# Fitting a nanobody to a clostridial replication initiator

How does a small binder hold a patch that is part greasy and part charged? This site, on a replication initiator A N-terminal domain-containing protein from Clostridia, mixes aromatic and aliphatic side chains with acids and bases, many on loops. A partner has to cover the nonpolar surface while compensating polar groups for the water they lose.

The target sequence: MKTNYFYGTQAEQFSFIRIPKELVVGEAFSSLSIQAKILYGMLLDRMGMSYKNKWMDEENKVYIVYSLDEIQSDMNVSKHKAVDCLAELEDVGLIVKKKRGKGLPNQIYVKNFAKTQVASASV

The starting nanobody: QVQLQESGGGLVEAGGSLRLSCLGSGLTSSIDPVGWFRQAPGKEREFVASIIISSGSTNYADSVKGRFTISRDNAKNTVYLQMSSLKPEDTAVYYCAGLLFSGRDVWGQGTQVTVSS

Backbone model:
Amino acid sequence: MKTNYFYGTQAEQFSFIRIPKELVVGEAFSSLSIQAKILYGMLLDRMGMSYKNKWMDEENKVYIVYSLDEIQSDMNVSKHKAVDCLAELEDVGLIVKKKRGKGLPNQIYVKNFAKTQVASASV
Amino acid sequence: QVQLQESGGGLVEAGGSLRLSCLGSGLTSSIDPVGWFRQAPGKEREFVASIIISSGSTNYADSVKGRFTISRDNAKNTVYLQMSSLKPEDTAVYYCAGLLFSGRDVWGQGTQVTVSS
């Protein structure tokens, strides 16, 4: 493994998984495992793509698809751990899964938990 | 590895018609939904139409409703965009894209449509 120092004027060179800070450091979701918090960030990335591409159901709700195999590969976790992380997120209401029928992957609806009542009022 | 390939683009007079095709191995067994997008020079890529492969349900951008029809032929692993009453503002590169069952997007390379006035 080779690593380098960061030099003064270098541009950012990484892509990021963005995890809401309140999910990690706030009290509201202290019951979630670290892996479930990382998974939520990965779901948000896919949600952003679905918004852009208008992957929506008939009620105009944006959804994603994320197979257990892909979760296992992306997070380097067992199938059991991937199932548990999804269950943790569903149990606290951060996702809803909808079955579609034979052979089709579940639709995953990612829920927003931001405190909308704290939105800044400039006036 | 699933790949999408567009065809059927070209030069057409205003008021004319074209049919675009999107071919993909495993399109009906590993991709749902499928959509068409377009990008004119200097503009952002925009949504045109989509079809849910499993149900046949369709959706269209307001700018193309009544003029464009998206359809599928599952036996040929092909999705079509029938474009009618074409206008110069429809000139763009048209892309086919779909949502893989894994949750990743797949995109074609695009086909040019040019509508002369």

Numbering runs sequentially along each chain and follows no antibody scheme. All structures and outcomes here were computed, and none was measured in an assay. Each candidate was made from the best design so far, called the parent, and compared with it.

## 1. Positions 57 and 99

With S to N at position 57 and L to I at position 99, predicted binding deteriorated sharply. The parent's L99, in CDR3, had rested against the target's W55 and V65, while its S57, in CDR2, grazed target E58. The candidate had no reliable pose, so neither change could be singled out, and both were dropped.

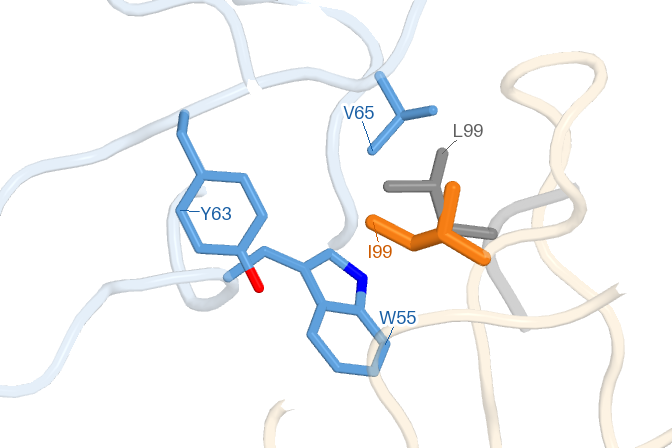
L to I at position 99 near target W55, Y63 and V65, with the old side chain gray, the new one orange and the target's residues blue. Here and below, any dashes link polar atoms that lie close in one sampled model; the description keeps to bonds found in a majority of the models.

## 2. Position 57

For S to H at position 57, the predicted direction of binding was upward. Serine had only brushed the target's E58, whereas histidine lay against it, probably because the larger ring could span the gap. This candidate became the parent.

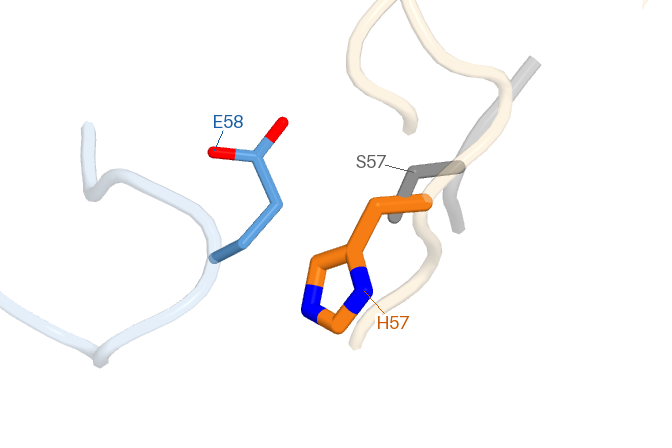
S to H at position 57, beside target E58.

## 3. Position 32

D to A at position 32 yielded a binder expected to grip far less firmly. This CDR1 aspartate had formed a salt bridge with the target's R100, and alanine made no lasting contact. Since nothing else was changed, the charge pair looked important, and D32 stayed.

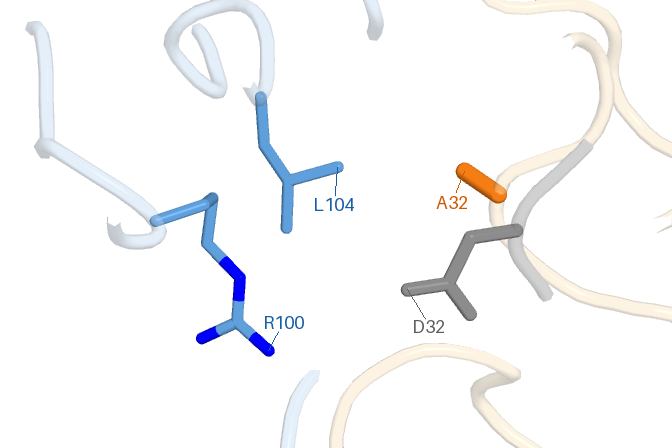
D to A at position 32, with target R100 and L104.

## 4. Positions 32 and 52

Placed in the parent, D to L at position 32 and I to K at position 52 shifted predicted binding unfavorably. L32 traded the salt bridge with target R100 for nonpolar contact with V65 and P105. In CDR2, I52 had leaned on target D57 and E58; K52 paired with E58 and touched Y63, but brought its positive charge near R100. That arginine had lost a partner and gained a like-charged neighbor, a plausible cost. Neither change was kept.

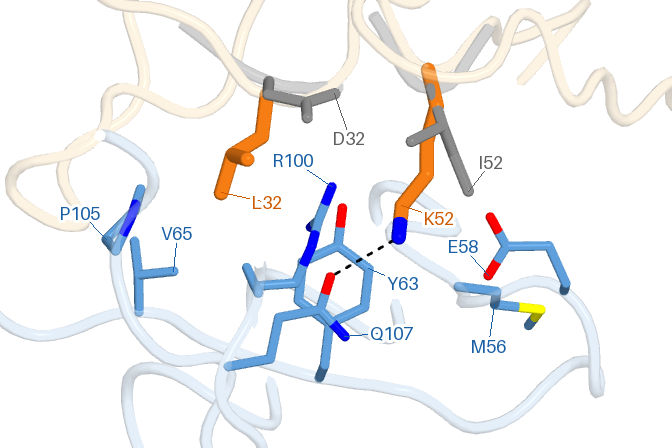
D to L at position 32 and I to K at position 52, among target E58, Y63, V65, R100 and P105.

## 5. Positions 33 and 97

P to T at position 33 and A to V at position 97 probably left the binder holding less tightly. Both original residues, in CDR1 and CDR3 respectively, had touched the target's W55. The nanobody now adopted a different pose, with T33 against target P105 and V97 lacking a steady partner. Branched side chains may have fitted poorly around the tryptophan. The parent stood.

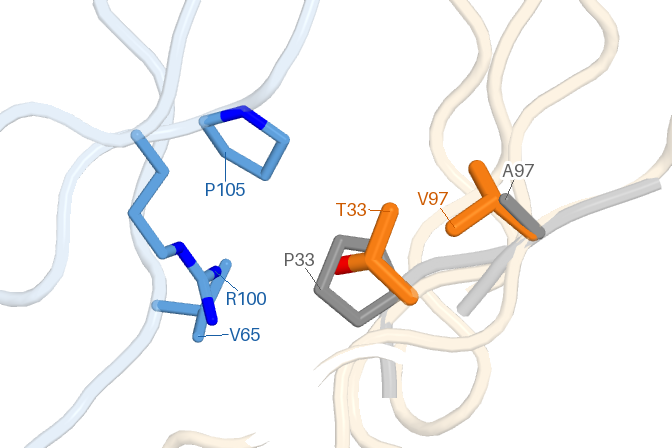
P to T at position 33 and A to V at position 97, with the old binder laid onto the new pose near target V65, R100 and P105.

## 6. Positions 98 and 102

With G to P at position 98 and S to N at position 102, modelled binding deteriorated greatly. In the parent's CDR3, G98 had skimmed target W55, and S102 had made a backbone-to-backbone hydrogen bond with target S67. No dependable pose emerged. Proline might have distorted the loop, but the asparagine could also have been responsible. Both were discarded.

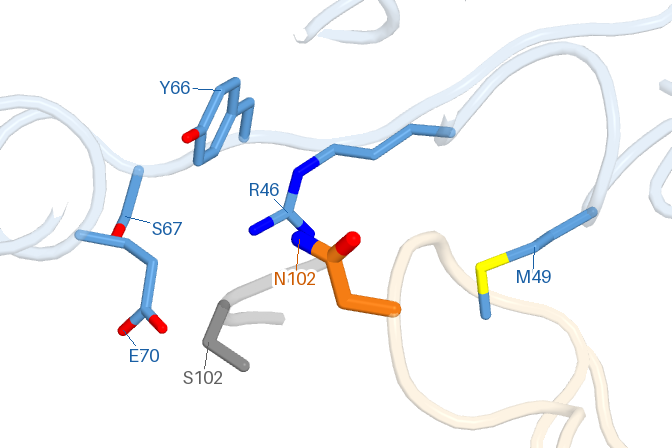
S to N at position 102, with the variant laid onto the earlier design's pose near target R46, S67 and E70.

## 7. Positions 59 and 104

For N to W at position 59 with R to K at position 104, the computed trend in binding was downward. In CDR2, W59 covered target M56 and N60, which asparagine had scarcely reached. In CDR3, K104 kept arginine's salt bridge with target E70 but sat near the positive R46. The binder's G103 also lost its backbone hydrogen bond to R46, and its F101 left target P105. These disturbances may have outweighed the added contacts, and the pair was dropped.

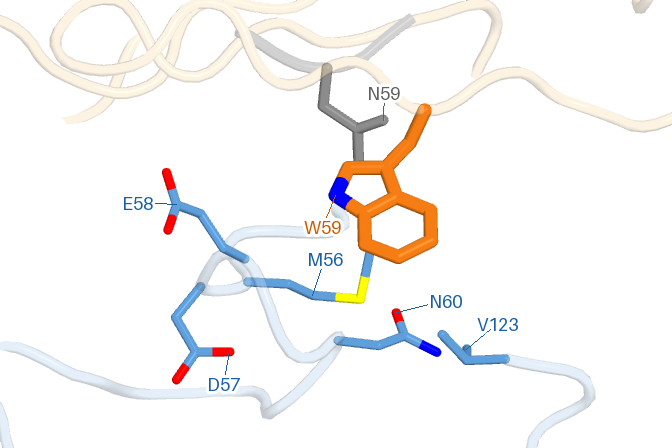
N to W at position 59, beside target M56 and N60.

## 8. Positions 57 and 59

H to R at position 57 and N to M at position 59 gave a binder predicted to grip about as firmly as the parent. R57 preserved histidine's contact with target E58 and added hydrogen bonds to N60 and the backbone of D57 and E58. M59 settled against target M56. The extra bonds brought no evident benefit, perhaps because water had already satisfied those groups. The parent was retained.

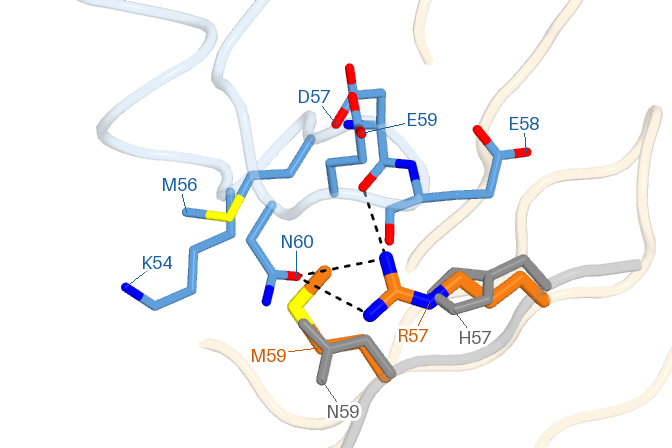
H to R at position 57 and N to M at position 59, along target M56, D57, E58 and N60.

## 9. Positions 97 and 103

Introducing A to V at position 97 and G to W at position 103 shifted predicted binding very unfavorably. The parent's A97 had touched target W55, and its G103 backbone had hydrogen-bonded to target R46. The candidate could not be placed with confidence. Tryptophan may have been too bulky for this stretch of CDR3, though valine remained a suspect too. Neither was carried forward.

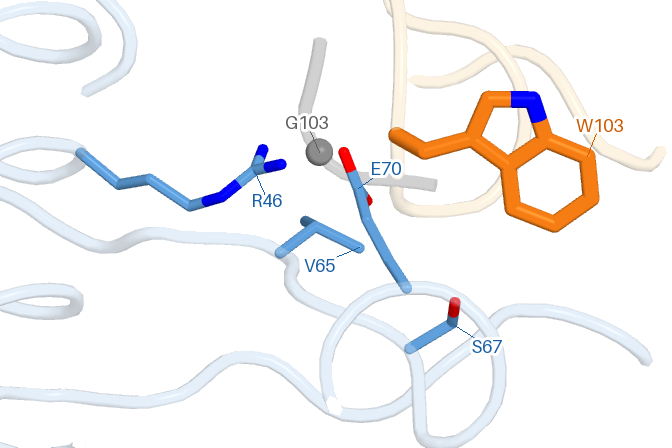
G to W at position 103, near target R46, V65, S67 and E70.

## 10. Positions 33 and 50

P to A at position 33 and S to N at position 50 probably left the binder holding more tightly. Alanine kept proline's contact with target W55. In CDR2, serine had lacked a steady partner, but N50 lay against W55 and hydrogen-bonded to the target backbone at N53 and K54, a natural job for an amide.

The binder's D32 and L99 also gained contact with target Y63, while its F37 left W55 and its I52 left D57 and E58. The contributions of the two changes could not be separated, and both entered the new parent.

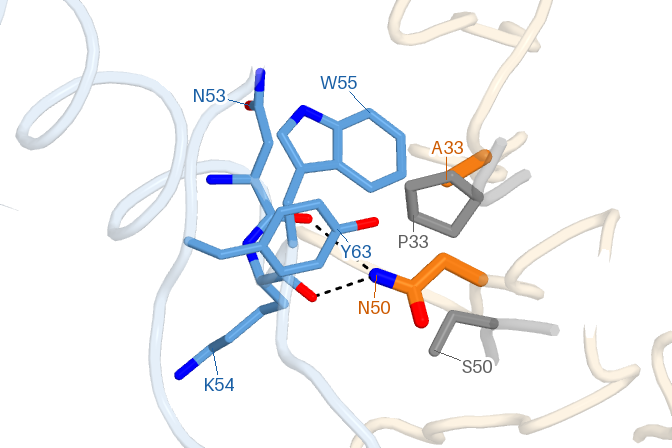
P to A at position 33 and S to N at position 50, with target N53, K54, W55 and Y63.

## 11. Positions 99 and 102

With L to Y at position 99 and S to A at position 102, binding was predicted to deteriorate. Y99 retained leucine's contacts with target W55, Y63 and V65, reached I64, and hydrogen-bonded to the target's S50 and V65 backbone. A102 still touched target E70, but the backbone bond to S67 vanished. Alanine has the same backbone groups as serine, so the loop had presumably shifted. Both changes were dropped.

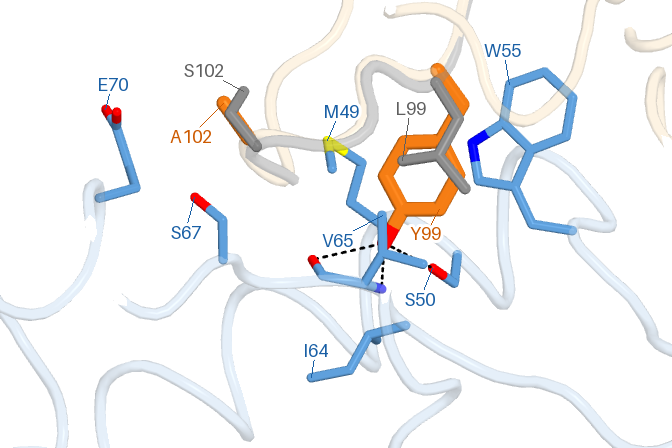
L to Y at position 99 and S to A at position 102, with target S50, W55, I64, V65, S67 and E70.

## 12. Position 99

For L to F at position 99 alone, the predicted direction was steeply downward. Like tyrosine, phenylalanine added target I64 to leucine's contacts. The backbone bond between binder S102 and target S67 disappeared again, this time with serine still in place. An aromatic ring at 99 therefore seemed to push CDR3 out of alignment. L99 stayed.

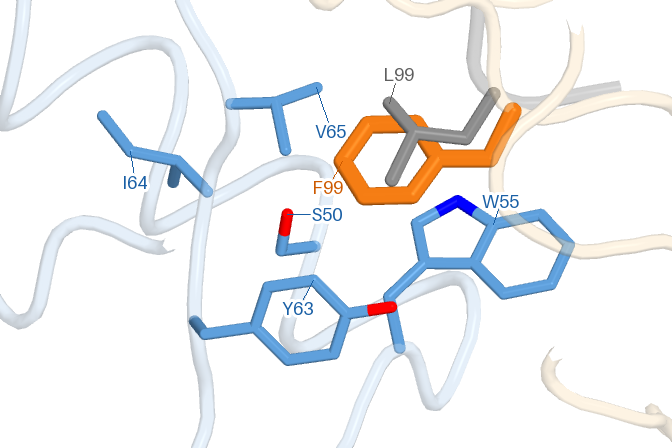
L to F at position 99, among target W55, Y63, I64 and V65.

## 13. Positions 101 and 105

F to I at position 101 and D to L at position 105, both in CDR3, produced a binder expected to grip less firmly. F101 had covered the target's L104 and P105, whereas isoleucine reached only P105. The binder's new L105 touched target W55 but gave up aspartate's hydrogen bond to N53. Binder L99 also lost target Y63. Several gains elsewhere apparently failed to compensate, and the parent remained.

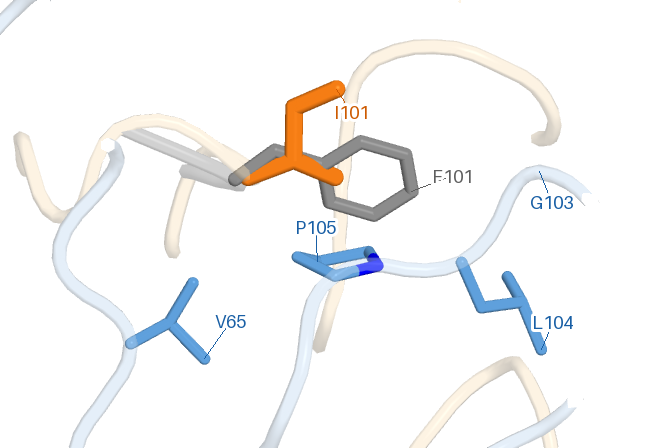
F to I at position 101, near target L104 and P105.

## 14. Positions 57 and 101

H to S at position 57 and F to Y at position 101 left predicted binding roughly where it was. Serine only skimmed target D57 and E58, and tyrosine kept target P105 but lost L104, while binder I52 regained D57. The contacts did not explain why giving up the previously helpful histidine cost so little here. The parent kept H57 and F101.

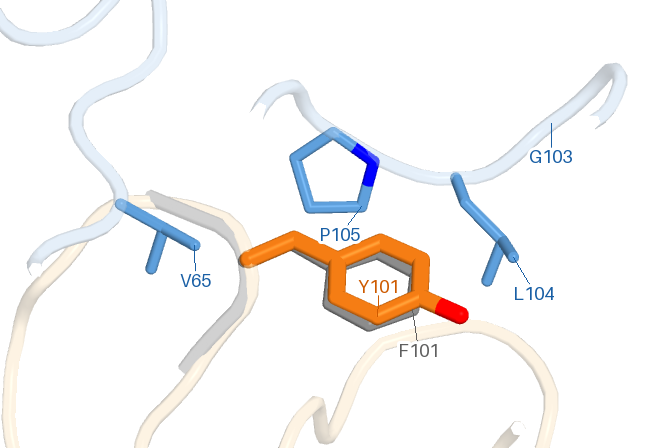
F to Y at position 101, near target L104 and P105.

## 15. Positions 104 and 105

R to N at position 104 and D to T at position 105 probably left the binder attached more tightly. Arginine had formed a salt bridge with target E70, whereas N104 hydrogen-bonded to both E70 and R46. A neutral amide can donate to an acid and accept from a base, which may have suited this mixed pair. T105 lost aspartate's bond to target N53 and only grazed N53 and W55. Neither change was tested alone, and both passed into the new parent.

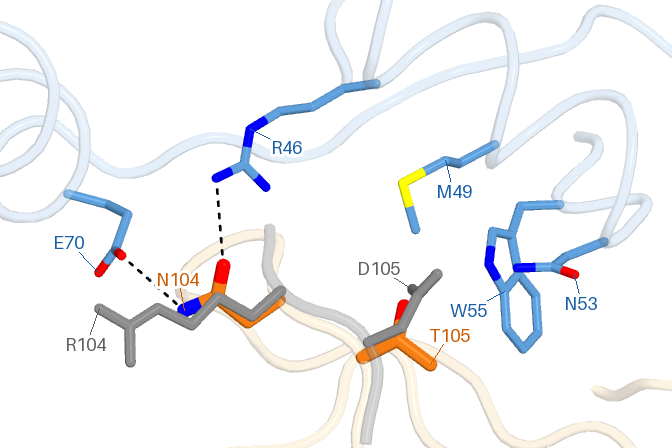
R to N at position 104 and D to T at position 105, with target R46, N53, W55 and E70.

## 16. Positions 102 and 104

With S to R at position 102 and N to Y at position 104, computed binding fell sharply. R102 made a salt bridge with target E70 in place of serine's backbone bond to S67. Y104 found no stable partner, forfeiting asparagine's bonds to R46 and E70, and binder G103 also lost R46. One charge pair apparently could not replace that network, and both changes were dropped.

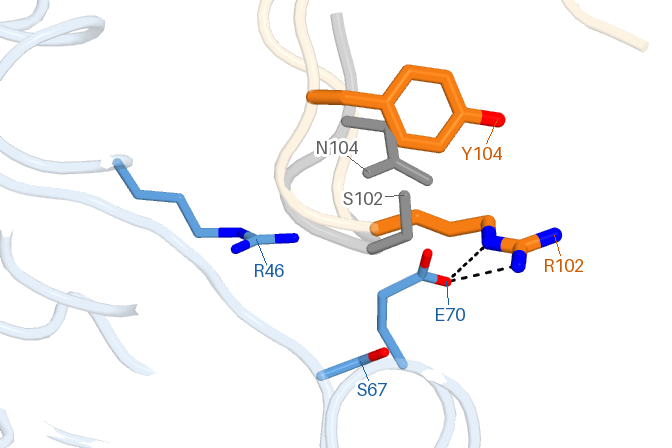
S to R at position 102 and N to Y at position 104, with target R46, S67 and E70.

## What this target wants

The best design overall was candidate 15, with a confidently modelled interface and far better predicted binding than the start. It carried A33, N50, H57, N104 and T105.

Its sequence: QVQLQESGGGLVEAGGSLRLSCLGSGLTSSIDAVGWFRQAPGKEREFVANIIISSGHTNYADSVKGRFTISRDNAKNTVYLQMSSLKPEDTAVYYCAGLLFSGNTVWGQGTQVTVSS

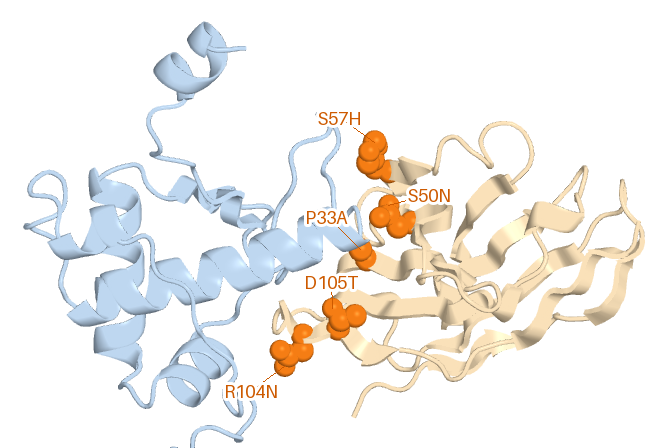
The final complex, with the target pale blue, the binder pale orange and side chains that differ from the start as orange spheres.

The predictions favored a compact fit around the target's W55, supplied by the binder's A33, N50 and L99, with N50 also bonding to the target backbone. They favored an acid at binder position 32 facing target R100, and an aromatic ring at 101 over target P105. Framework F37 and F47 touched target N53 and K54 but were never varied.

In CDR3, the favored arrangement kept the backbones of S102 and G103 bonded to target S67 and R46, with a neutral amide at 104 bridging R46 and E70, an amide tested only alongside T105. Binder position 57 was more forgiving: histidine helped, but arginine and serine were each tolerated in combination.

The predictions argued most directly against removing the acid at 32 or putting an aromatic ring at 99. Valine at 97, proline at 98 and larger residues at 102 or 103 also fared poorly, though only in paired changes. Extra contacts tended not to pay when they came at the expense of CDR3's backbone hydrogen bonds.